Redesigning a minibinder against a saposin B-type protein from Ancylostoma ceylanicum

The starting design was a helical minibinder of 93 residues, which sat against a saposin B-type domain-containing protein from the hookworm Ancylostoma ceylanicum mainly through its third helix. The structures and outcomes here are all model predictions, and none has been checked by experiment.

Target sequence: MKIFLLLLIAAFGYVQPTKWSECEVCAFVMTSLRRVFGDDDLRDSCPDCLAPEALDRMVCDTLAEDTSDKDAIEFCYYLLRQVRSRDLIEEIMKLHPWYDRRTDRFCASEFELEDCRR

Starting binder sequence: DEEEDMEEFFEEYLEKAEKLAKKAKDDDDDEEAIIKLIRVLFLLFLFYVIQVIGRKIIKELKKENPKEAFKYMLKINLIAFKIGRALYEILNE

Co-folded model of the target and the binder:
């Protein structure tokens, strides 16, 4: 009993952070876009969900449920604007559907985020 | 294909967990390797549970309320992202 509870607490401590670095925000945004644009059923059933303002709000509101850091939320919107203006969806679709180091490398190179180079 | 990609994800991390298990076995009393292994296995279990439950909920919601399905997809992705970052950090120090 006690050992199981300690393992749960330790694991939730590592499913963590309440403060988001620019690298973490970028990796979250890119995996979110990868998942969203990779879901054909969603695109077919809710094309309005992918309209720029609706998509950006949904992604960044999800982040805002996890953090109140205004800088992180503003960076979320900035990244989504950059993805559209630089037409990066094709490159994002080459990423793994779930987070891995390719996401960090993409964020490091495309947005010059040194935190992602570790 | 999403199921194929998920199988690849699990196989990769299970292979890394196996290497940790061998290290823990070979280096008697390597408590750090044992603790790390337990954390990796638990995070993989959580990831599996979230994906199974999330896919079921999202599949049903897409039929009736696609906007709500979209919202839940992003919430599940946030949790999966945090688990994936934790796995990556543990396995890469």
């Amino acid at each position: 009993m006690k050992i199981f509870l300690l393992l749960l607490i330790a694991a939730f401590g590592y499913v963590q952070p309440t403060k988001w670095s620019e690298c973490e925000v970028c990796a979250f945004v890119m995996t979110s876009l990868r998942r969203v644009f990779g879901d054909d059923d969603l695109r077919d059933s809710c094309p309005d969900c992918l309209a720029p303002e609706a998509l950006d709000r949904m992604v960044c509101d999800t982040l805002a449920e996890d953090t109140s850091d205004k800088d992180a939320i503003e960076f979320c919107y900035y990244l989504l604007r950059q993805v559209r203006s630089r037409d990066l969806i094709e490159e994002i679709m080459k990423l793994h559907p779930w987070y891995d180091r390719r996401t960090d490398r993409f964020c490091a190179s495309e947005f010059e985020l040194e935190d992602c180079r570790r | 294909d999403e199921e194929e990609d998920m199988e690849e994800f699990f196989e990769e991390y299970l292979e890394k967990a196996e290497k940790l298990a061998k290290k823990a076995k070979d280096d008697d009393d390597d408590e750090e390797a044992i603790i790390k292994l337990i954390r990796v296995l638990f995070l993989l279990f959580l990831f599996y549970v979230i994906q199974v439950i999330g896919r079921k909920i999202i599949k049903e919601l897409k039929k009736e309320n696609p906007k709500e399905a979209f919202k839940y997809m992003l919430k599940i992705n946030l949790i999966a992202f945090k688990i994936g970052r934790a796995l990556y950090e543990i396995l890469n120090e």

Along that helix, binder Phe70, Leu74, Leu78 and Phe81 covered a largely hydrophobic target surface running from Leu42 and Met58 to Phe28 and Trp20. The binder's first two helices gathered around target Trp98, and salt bridges dotted the edges. Every substitution below was made in the binder.

The first round changed Asn77 to His, which was predicted to raise affinity. The asparagine had hydrogen bonded to target Ser32. The histidine lay against target Phe28, Thr31, Ser32, Arg35 and Trp98, with hydrogen bonds to Thr31, Arg35 and the Ser32 backbone. A flat ring with polar nitrogens probably suited this mix of aromatic and polar neighbours. His77 was carried forward.

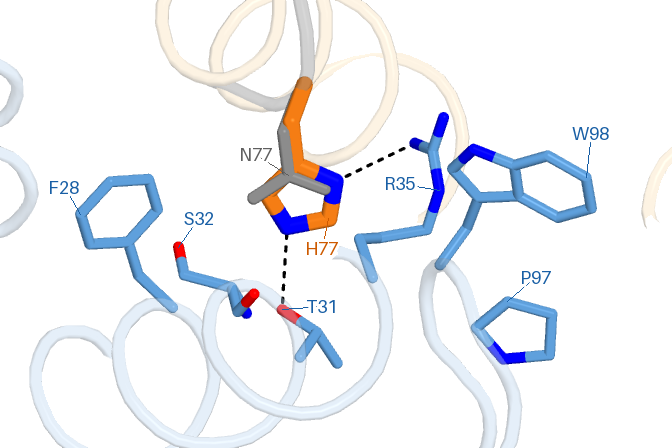
Asn77 to His, with the old side chain gray, the new one orange, and target residues including Phe28, Thr31, Ser32 and Trp98 blue. Here and below, any dashes link polar atoms that lie close in one sampled model; the text goes by what most predictions agree on, which may be fewer bonds.

When Phe42 to Leu was introduced next, the computed verdict was no change. Neither side chain made lasting contact with the target, so the ring apparently had little to contribute. Phe42 stayed.

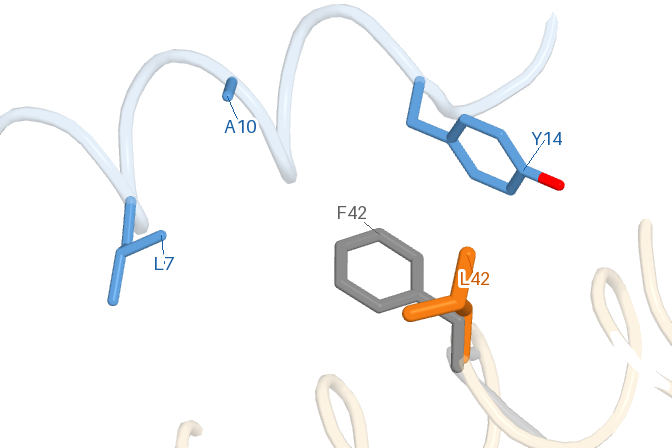
Phe42 to Leu, shown with target Leu7, Ala10 and Tyr14.

The Leu78 to Lys variant was expected to bind about as well as the best design so far. Lysine gave up leucine's contact with target Trp20 but still touched Phe28, Thr62 and Asp66, adding salt bridges to Glu65 and Asp66 and a hydrogen bond to the Thr62 backbone. The polar gains may have offset the lost hydrophobic contact. Leu78 was retained.

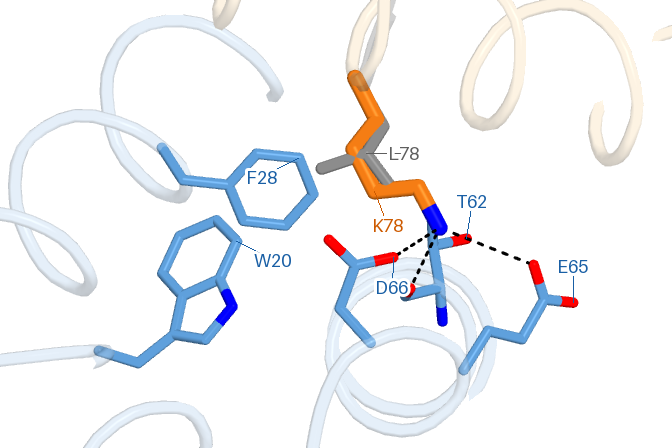
Leu78 to Lys, with target Trp20, Phe28, Thr62, Glu65 and Asp66.

With Val49 to Leu, predicted affinity stayed level. Neither residue engaged the target consistently, so the extra carbon seemed to add nothing, and it was not adopted.

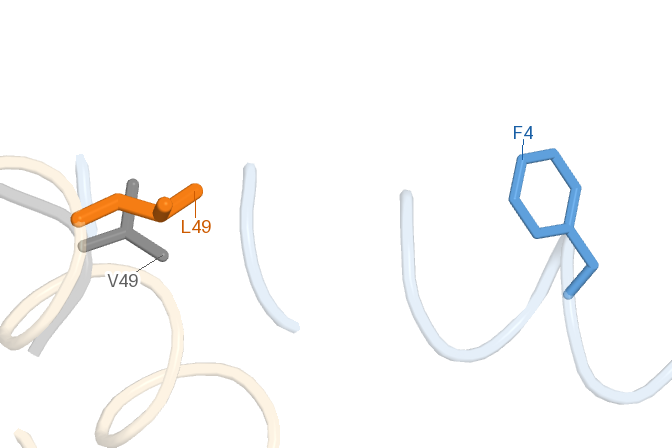
Val49 to Leu, shown with target Phe4.

In silico, Gln51 to Glu did not alter affinity. Glutamine had rested against target Trp98, and glutamate kept that contact while adding a hydrogen bond to it and a salt bridge to Arg35. However, binder Arg55 now sat near that same arginine, and charged groups are costly to strip of water. Either could have cancelled the gain. Gln51 remained.

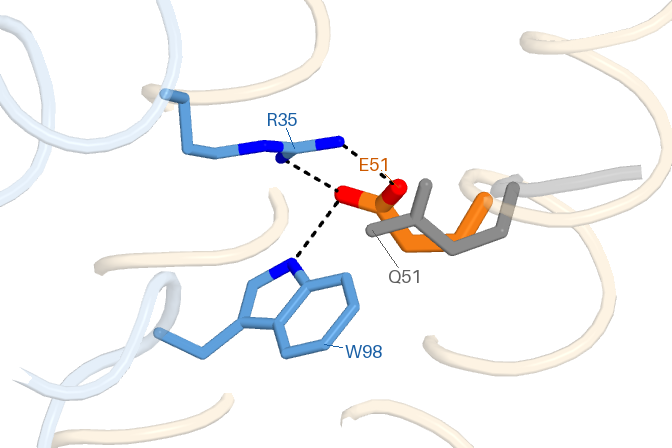
Gln51 to Glu, with target Arg35 and Trp98.

The next round combined Lys62 to Gln, Ile79 to Met and Arg85 to Val, and the modelled verdict was no change. Position 62 lost its salt bridge to target Asp39, position 85 lost its bridge to Glu24 but still touched Tyr99, and methionine met Phe12 as isoleucine had. Both bridges looked dispensable, although removing Arg85 also relieved a possible repulsion from target Arg118. None of the three was kept.

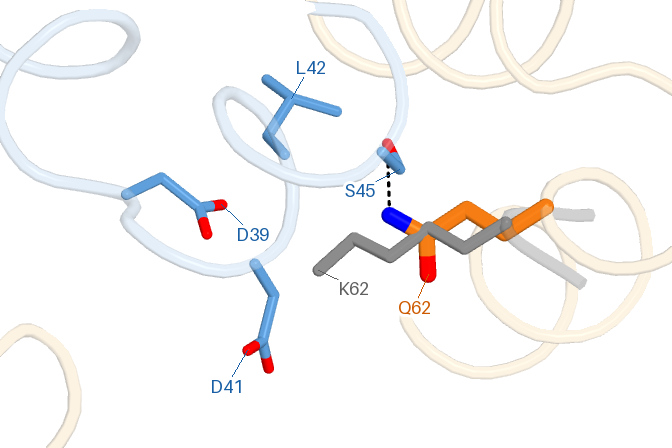
Lys62 to Gln, with target Asp39, Asp41, Leu42 and Ser45.

A variant carrying Phe70 to Tyr, His77 to Gln and Lys82 to Met was predicted to bind far less avidly than the best design so far. Phe70 had nestled among target Val36, Leu42, Cys49, Leu50 and Met58, whereas tyrosine held only Leu42, hydrogen bonding to its backbone. Gln77 kept just a hydrogen bond to Arg35. Met82 traded the Asp66 salt bridge for contact with Phe12 and Trp20. A hydroxyl in a greasy pocket and the missing histidine ring were both plausible causes, but could not be separated. The set was dropped.

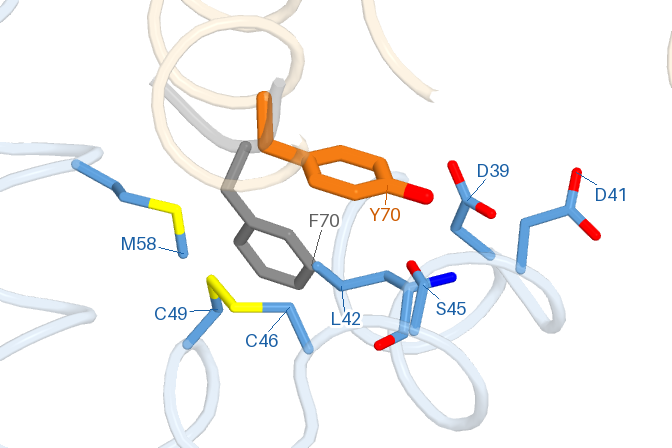
Phe70 to Tyr, with target residues including Leu42, Cys49 and Met58.

With Met6 to Asn, Ile38 to Val and Gly84 to Ala together, computed affinity rose above the best design so far. Position 6 touched target Trp98 before and after, and position 38 stayed clear of the target. Glycine had only grazed Tyr99, while alanine's methyl group rested on Trp98. Alanine also favors a helix more than glycine does, which made it a tempting explanation, but no variant isolated it. All three were carried forward.

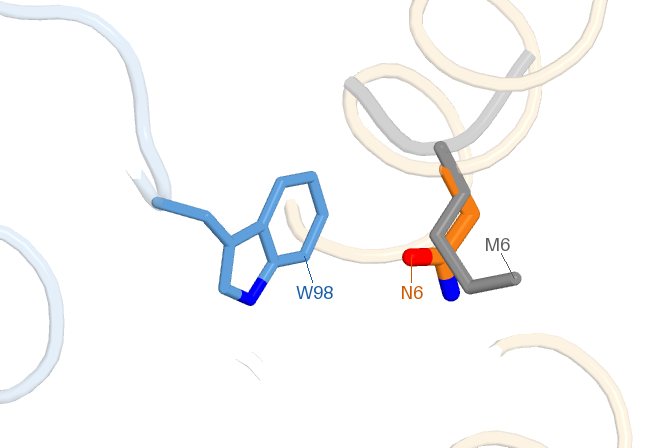
Met6 to Asn, with target Trp98.

On this new background, Ile79 to Met was not expected to alter affinity. Isoleucine's contact with target Phe12 disappeared. Since methionine had kept it in an earlier variant that also came out level, the contact probably mattered little. Ile79 stayed.

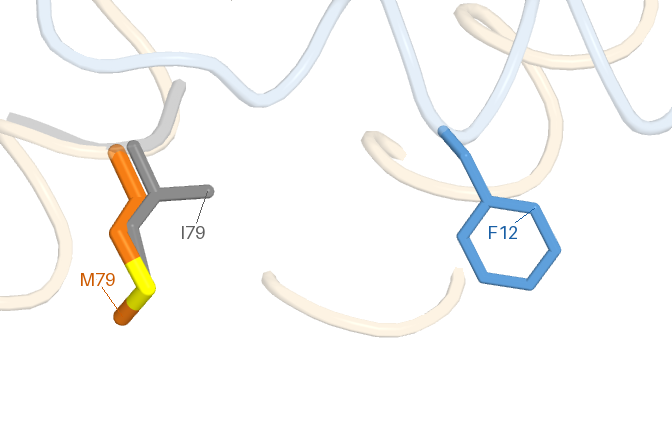
Ile79 to Met, with target Phe12.

When Phe42 to Leu, Lys62 to Glu and Tyr88 to Asp were introduced together, the predicted verdict was impairment. Leu42 made no lasting contact, and Glu62 exchanged salt bridges with target Asp39 and Asp41 for a hydrogen bond to Ser45. Tyr88 had lain across target Tyr99, Asp100 and Arg101; aspartate lost Asp100 but paired with Arg101 and Arg118. Binder Asp5 also let go of target Arg34 and Trp98. The new charge pairs may have been a poor replacement for a broad ring, though the cause was not isolated. The set was discarded.

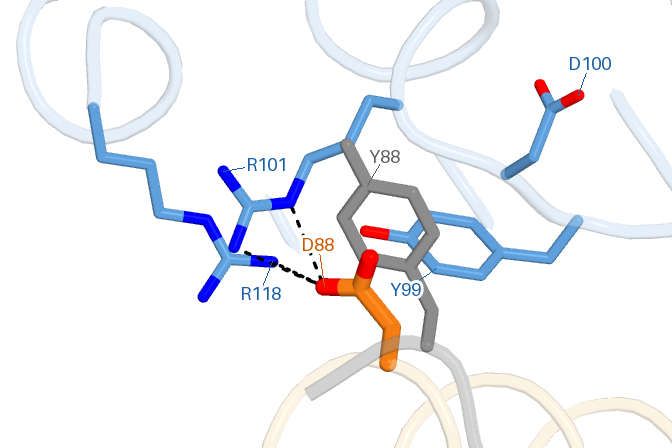
Tyr88 to Asp, with target Tyr99, Asp100, Arg101 and Arg118.

The variant with Ile34 to Phe, Lys62 to Glu and Ile79 to Met was likely, in the model, to bind about as well as the best design so far. Position 34 remained out of contact, Met79 touched target Phe12, and Glu62 lost both salt bridges and leaned on target Leu42. That tolerance of a charge reversal pointed toward Asp88 as the likelier problem in the previous round. Nothing was adopted.

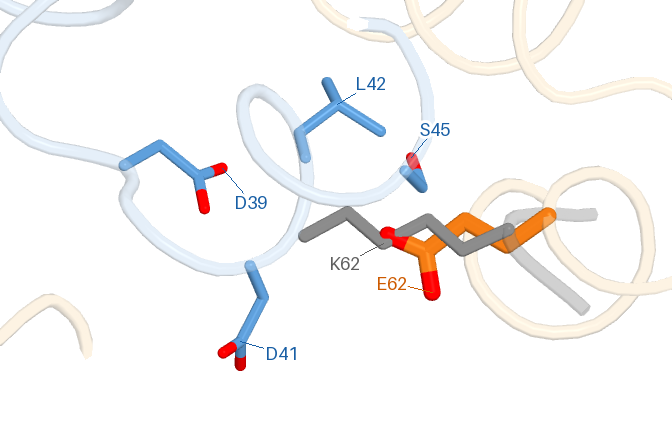
Lys62 to Glu, with target Asp39, Asp41, Leu42 and Ser45.

With Phe42 to Leu, Phe70 to Met and Lys75 to Leu, predicted affinity sank below the best design so far. Leu42 again had no steady partner. Met70 retained most of phenylalanine's pocket but no longer reached target Leu55, and Leu75 touched target Glu65 without lysine's salt bridge. Putting a hydrocarbon beside that carboxylate may have hurt, alone or with the looser pocket. These substitutions were left behind.

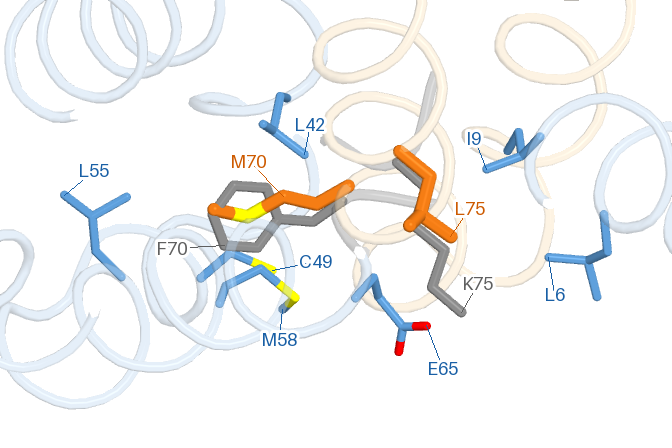
Phe70 to Met and Lys75 to Leu, with target residues including Leu55, Met58 and Glu65.

Phe42 to Leu then came up alone on the current background and, in silico, left affinity unchanged. It removed only a glancing contact with target Ala11, so it was unlikely to have driven the declines in the combinations containing it. It was not kept.

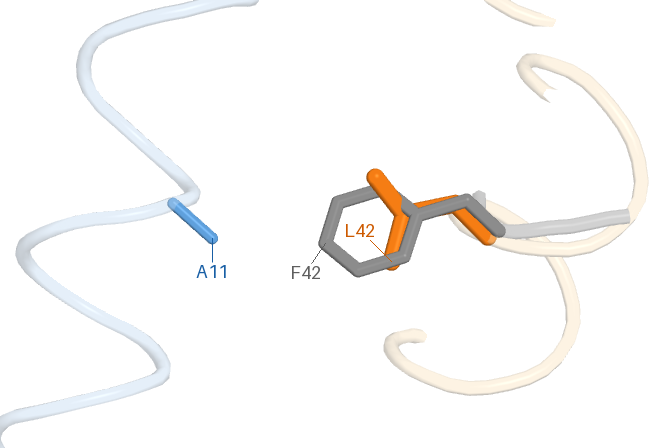
Phe42 to Leu, with target Ala11.

For Phe42 to Ala, the computed verdict was also no change. Alanine touched target Leu7 in place of the ring's faint contact with Ala11, and binder Ala86 and Ile90 picked up target Tyr14. Size seemed unimportant at this position, and Phe42 remained.

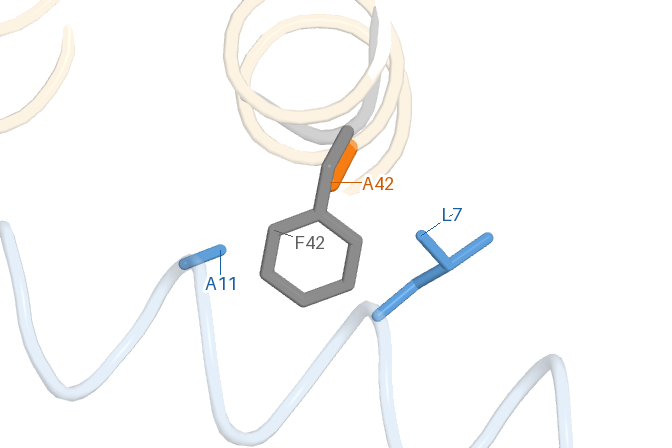
Phe42 to Ala, with target Leu7 and Ala11.

The Glu2 to Gln variant was predicted to match the best design so far. The salt bridge to target Arg35 became a hydrogen bond with close side-chain contact, suggesting that a neutral polar partner served equally well. Glu2 was retained.

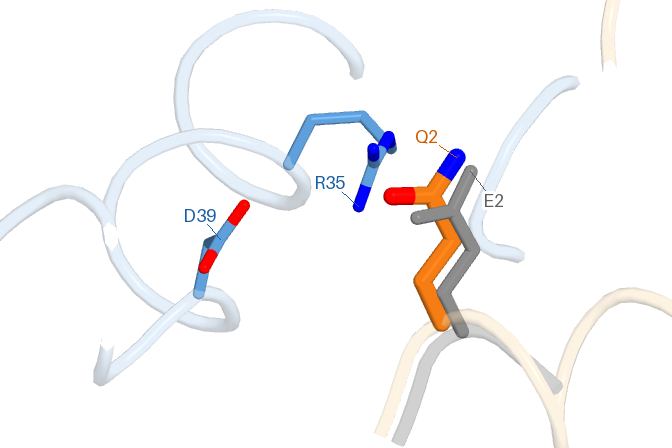
Glu2 to Gln, with target Arg35 and Asp39.

With Asp5 to Asn, Lys62 to Val and Leu74 to Gln, modelled affinity fell far below the best design so far. Asn5 lost the salt bridge to target Arg34 and the contact with Trp98, and Val62 only brushed Ser45. Gln74 hydrogen bonded to target Ser32 and still touched Met58 and Thr62, but lost leucine's contact with Val59. Position 62 had tolerated other replacements, so suspicion fell on a polar amide in the hydrophobic core of the interface, on the loss of Asp5, or on both. None was carried forward.

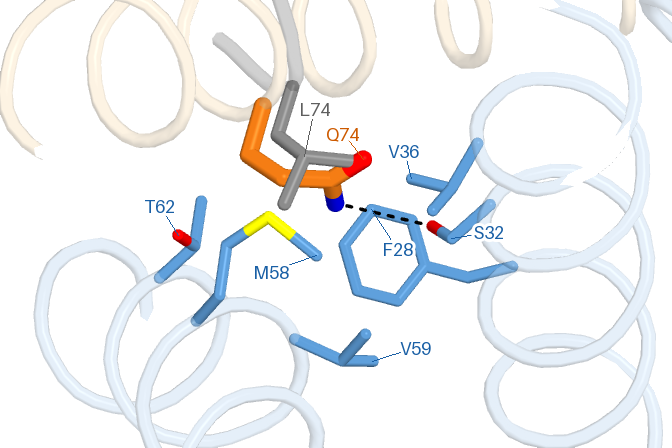
Leu74 to Gln, with target residues including Ser32, Met58, Val59 and Thr62.

In silico, the combination of Lys62 to Glu, Phe70 to Met and Leu78 to Lys did not alter affinity. Glu62 swapped its predecessor's salt bridges for a hydrogen bond to target Ser45, Met70 again missed Leu55, and Lys78 traded Trp20 for bridges to Glu65 and Asp66. Methionine could apparently serve at position 70, which hinted that Leu75 had caused the earlier decline, unless Lys78 was compensating here. The design stayed as it was.

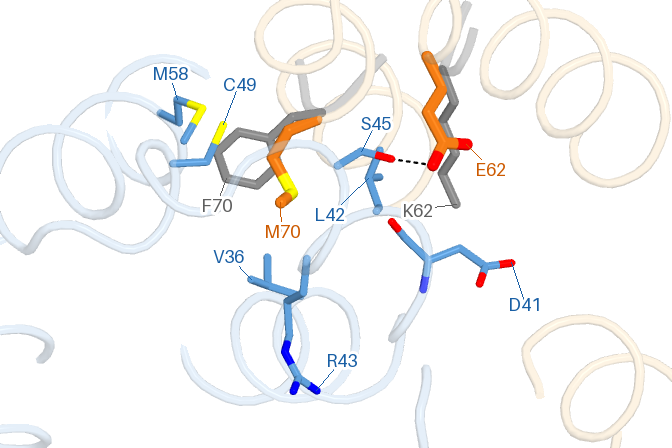
Phe70 to Met and Lys62 to Glu, with target residues including Val36, Leu42, Ser45 and Met58.

When His77 to Gln, Lys82 to Arg and Arg85 to Ala were introduced, the predicted verdict was severe impairment. Gln77 kept the hydrogen bond to target Thr31 but lost Phe28 and the bond to the Ser32 backbone. Arg82 preserved the Asp66 salt bridge while shifting from Val15 to Gln16, and Ala85 lost Glu24. Valine at 85 had shed that bridge without evident harm, and both variants with Gln77 fared much worse, so losing the histidine was the leading suspect, though never tested alone. The set was rejected.

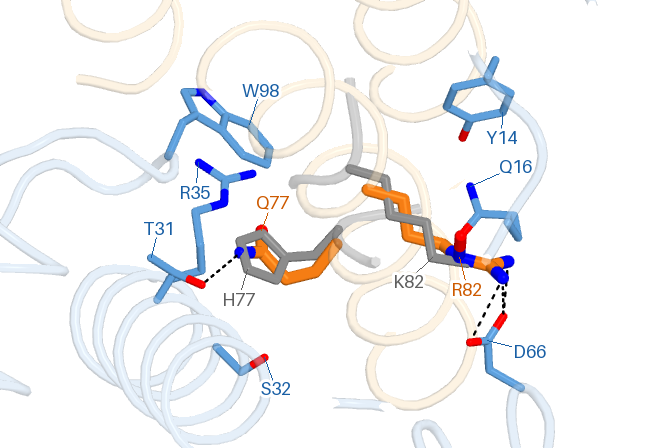
His77 to Gln and Lys82 to Arg, with target residues including Gln16, Thr31, Ser32 and Asp66.

The Glu93 to Tyr variant was expected to bind less avidly than the best design so far. Neither residue at the binder's C terminus held a steady target contact, so direct contacts did not explain the result. Elsewhere, binder Asp5 lost target Arg34 and Trp98, perhaps through a shift in pose. Glu93 stayed.

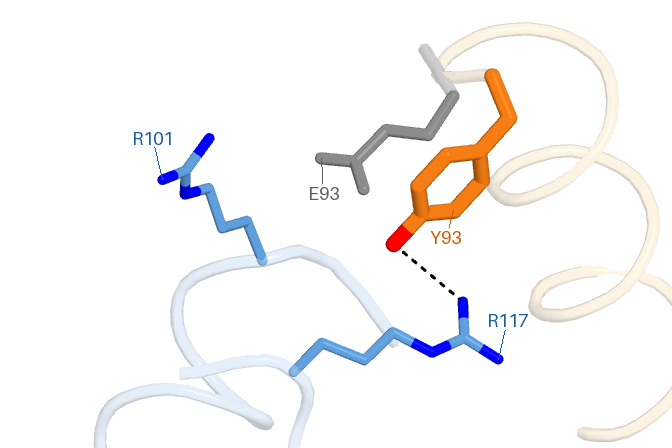
Glu93 to Tyr, with target Arg101 and Arg117.

The best design overall carried Met6 to Asn, Ile38 to Val, Asn77 to His and Gly84 to Ala. It was predicted to bind better than the start, with a confidently modelled interface.

Final binder sequence: DEEEDNEEFFEEYLEKAEKLAKKAKDDDDDEEAIIKLVRVLFLLFLFYVIQVIGRKIIKELKKENPKEAFKYMLKIHLIAFKIARALYEILNE

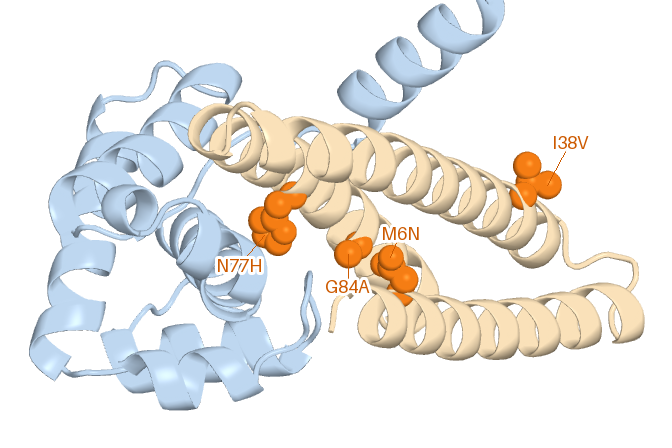
The whole final complex, with the target pale blue, the binder pale orange and the side chains that differ from the start as orange spheres.

For this target, the predictions favored a helix with a hydrophobic face and one well-placed polar ring. The clearest preference was histidine at binder position 77, reaching target Phe28 and Trp98 while hydrogen bonding to Thr31 and Ser32. Around it, they favored phenylalanine or possibly methionine at 70 and leucine at 74, against the patch around target Met58. Position 78 accepted leucine or lysine, and Phe81 covered target Trp20 and Phe28 but was never varied. On the evidence of combined substitutions, they also leaned toward alanine at 84 beside target Trp98, tyrosine at 88 over Tyr99, lysine at 75 facing Glu65 and aspartate at 5 facing Arg34.

The substitutions to avoid were polar groups at 70 or 74 and glutamine at 77, all seen only in combinations, and tyrosine at 93. Binder positions 42, 62 and 79 were permissive, and extra salt bridges did not by themselves improve predicted binding.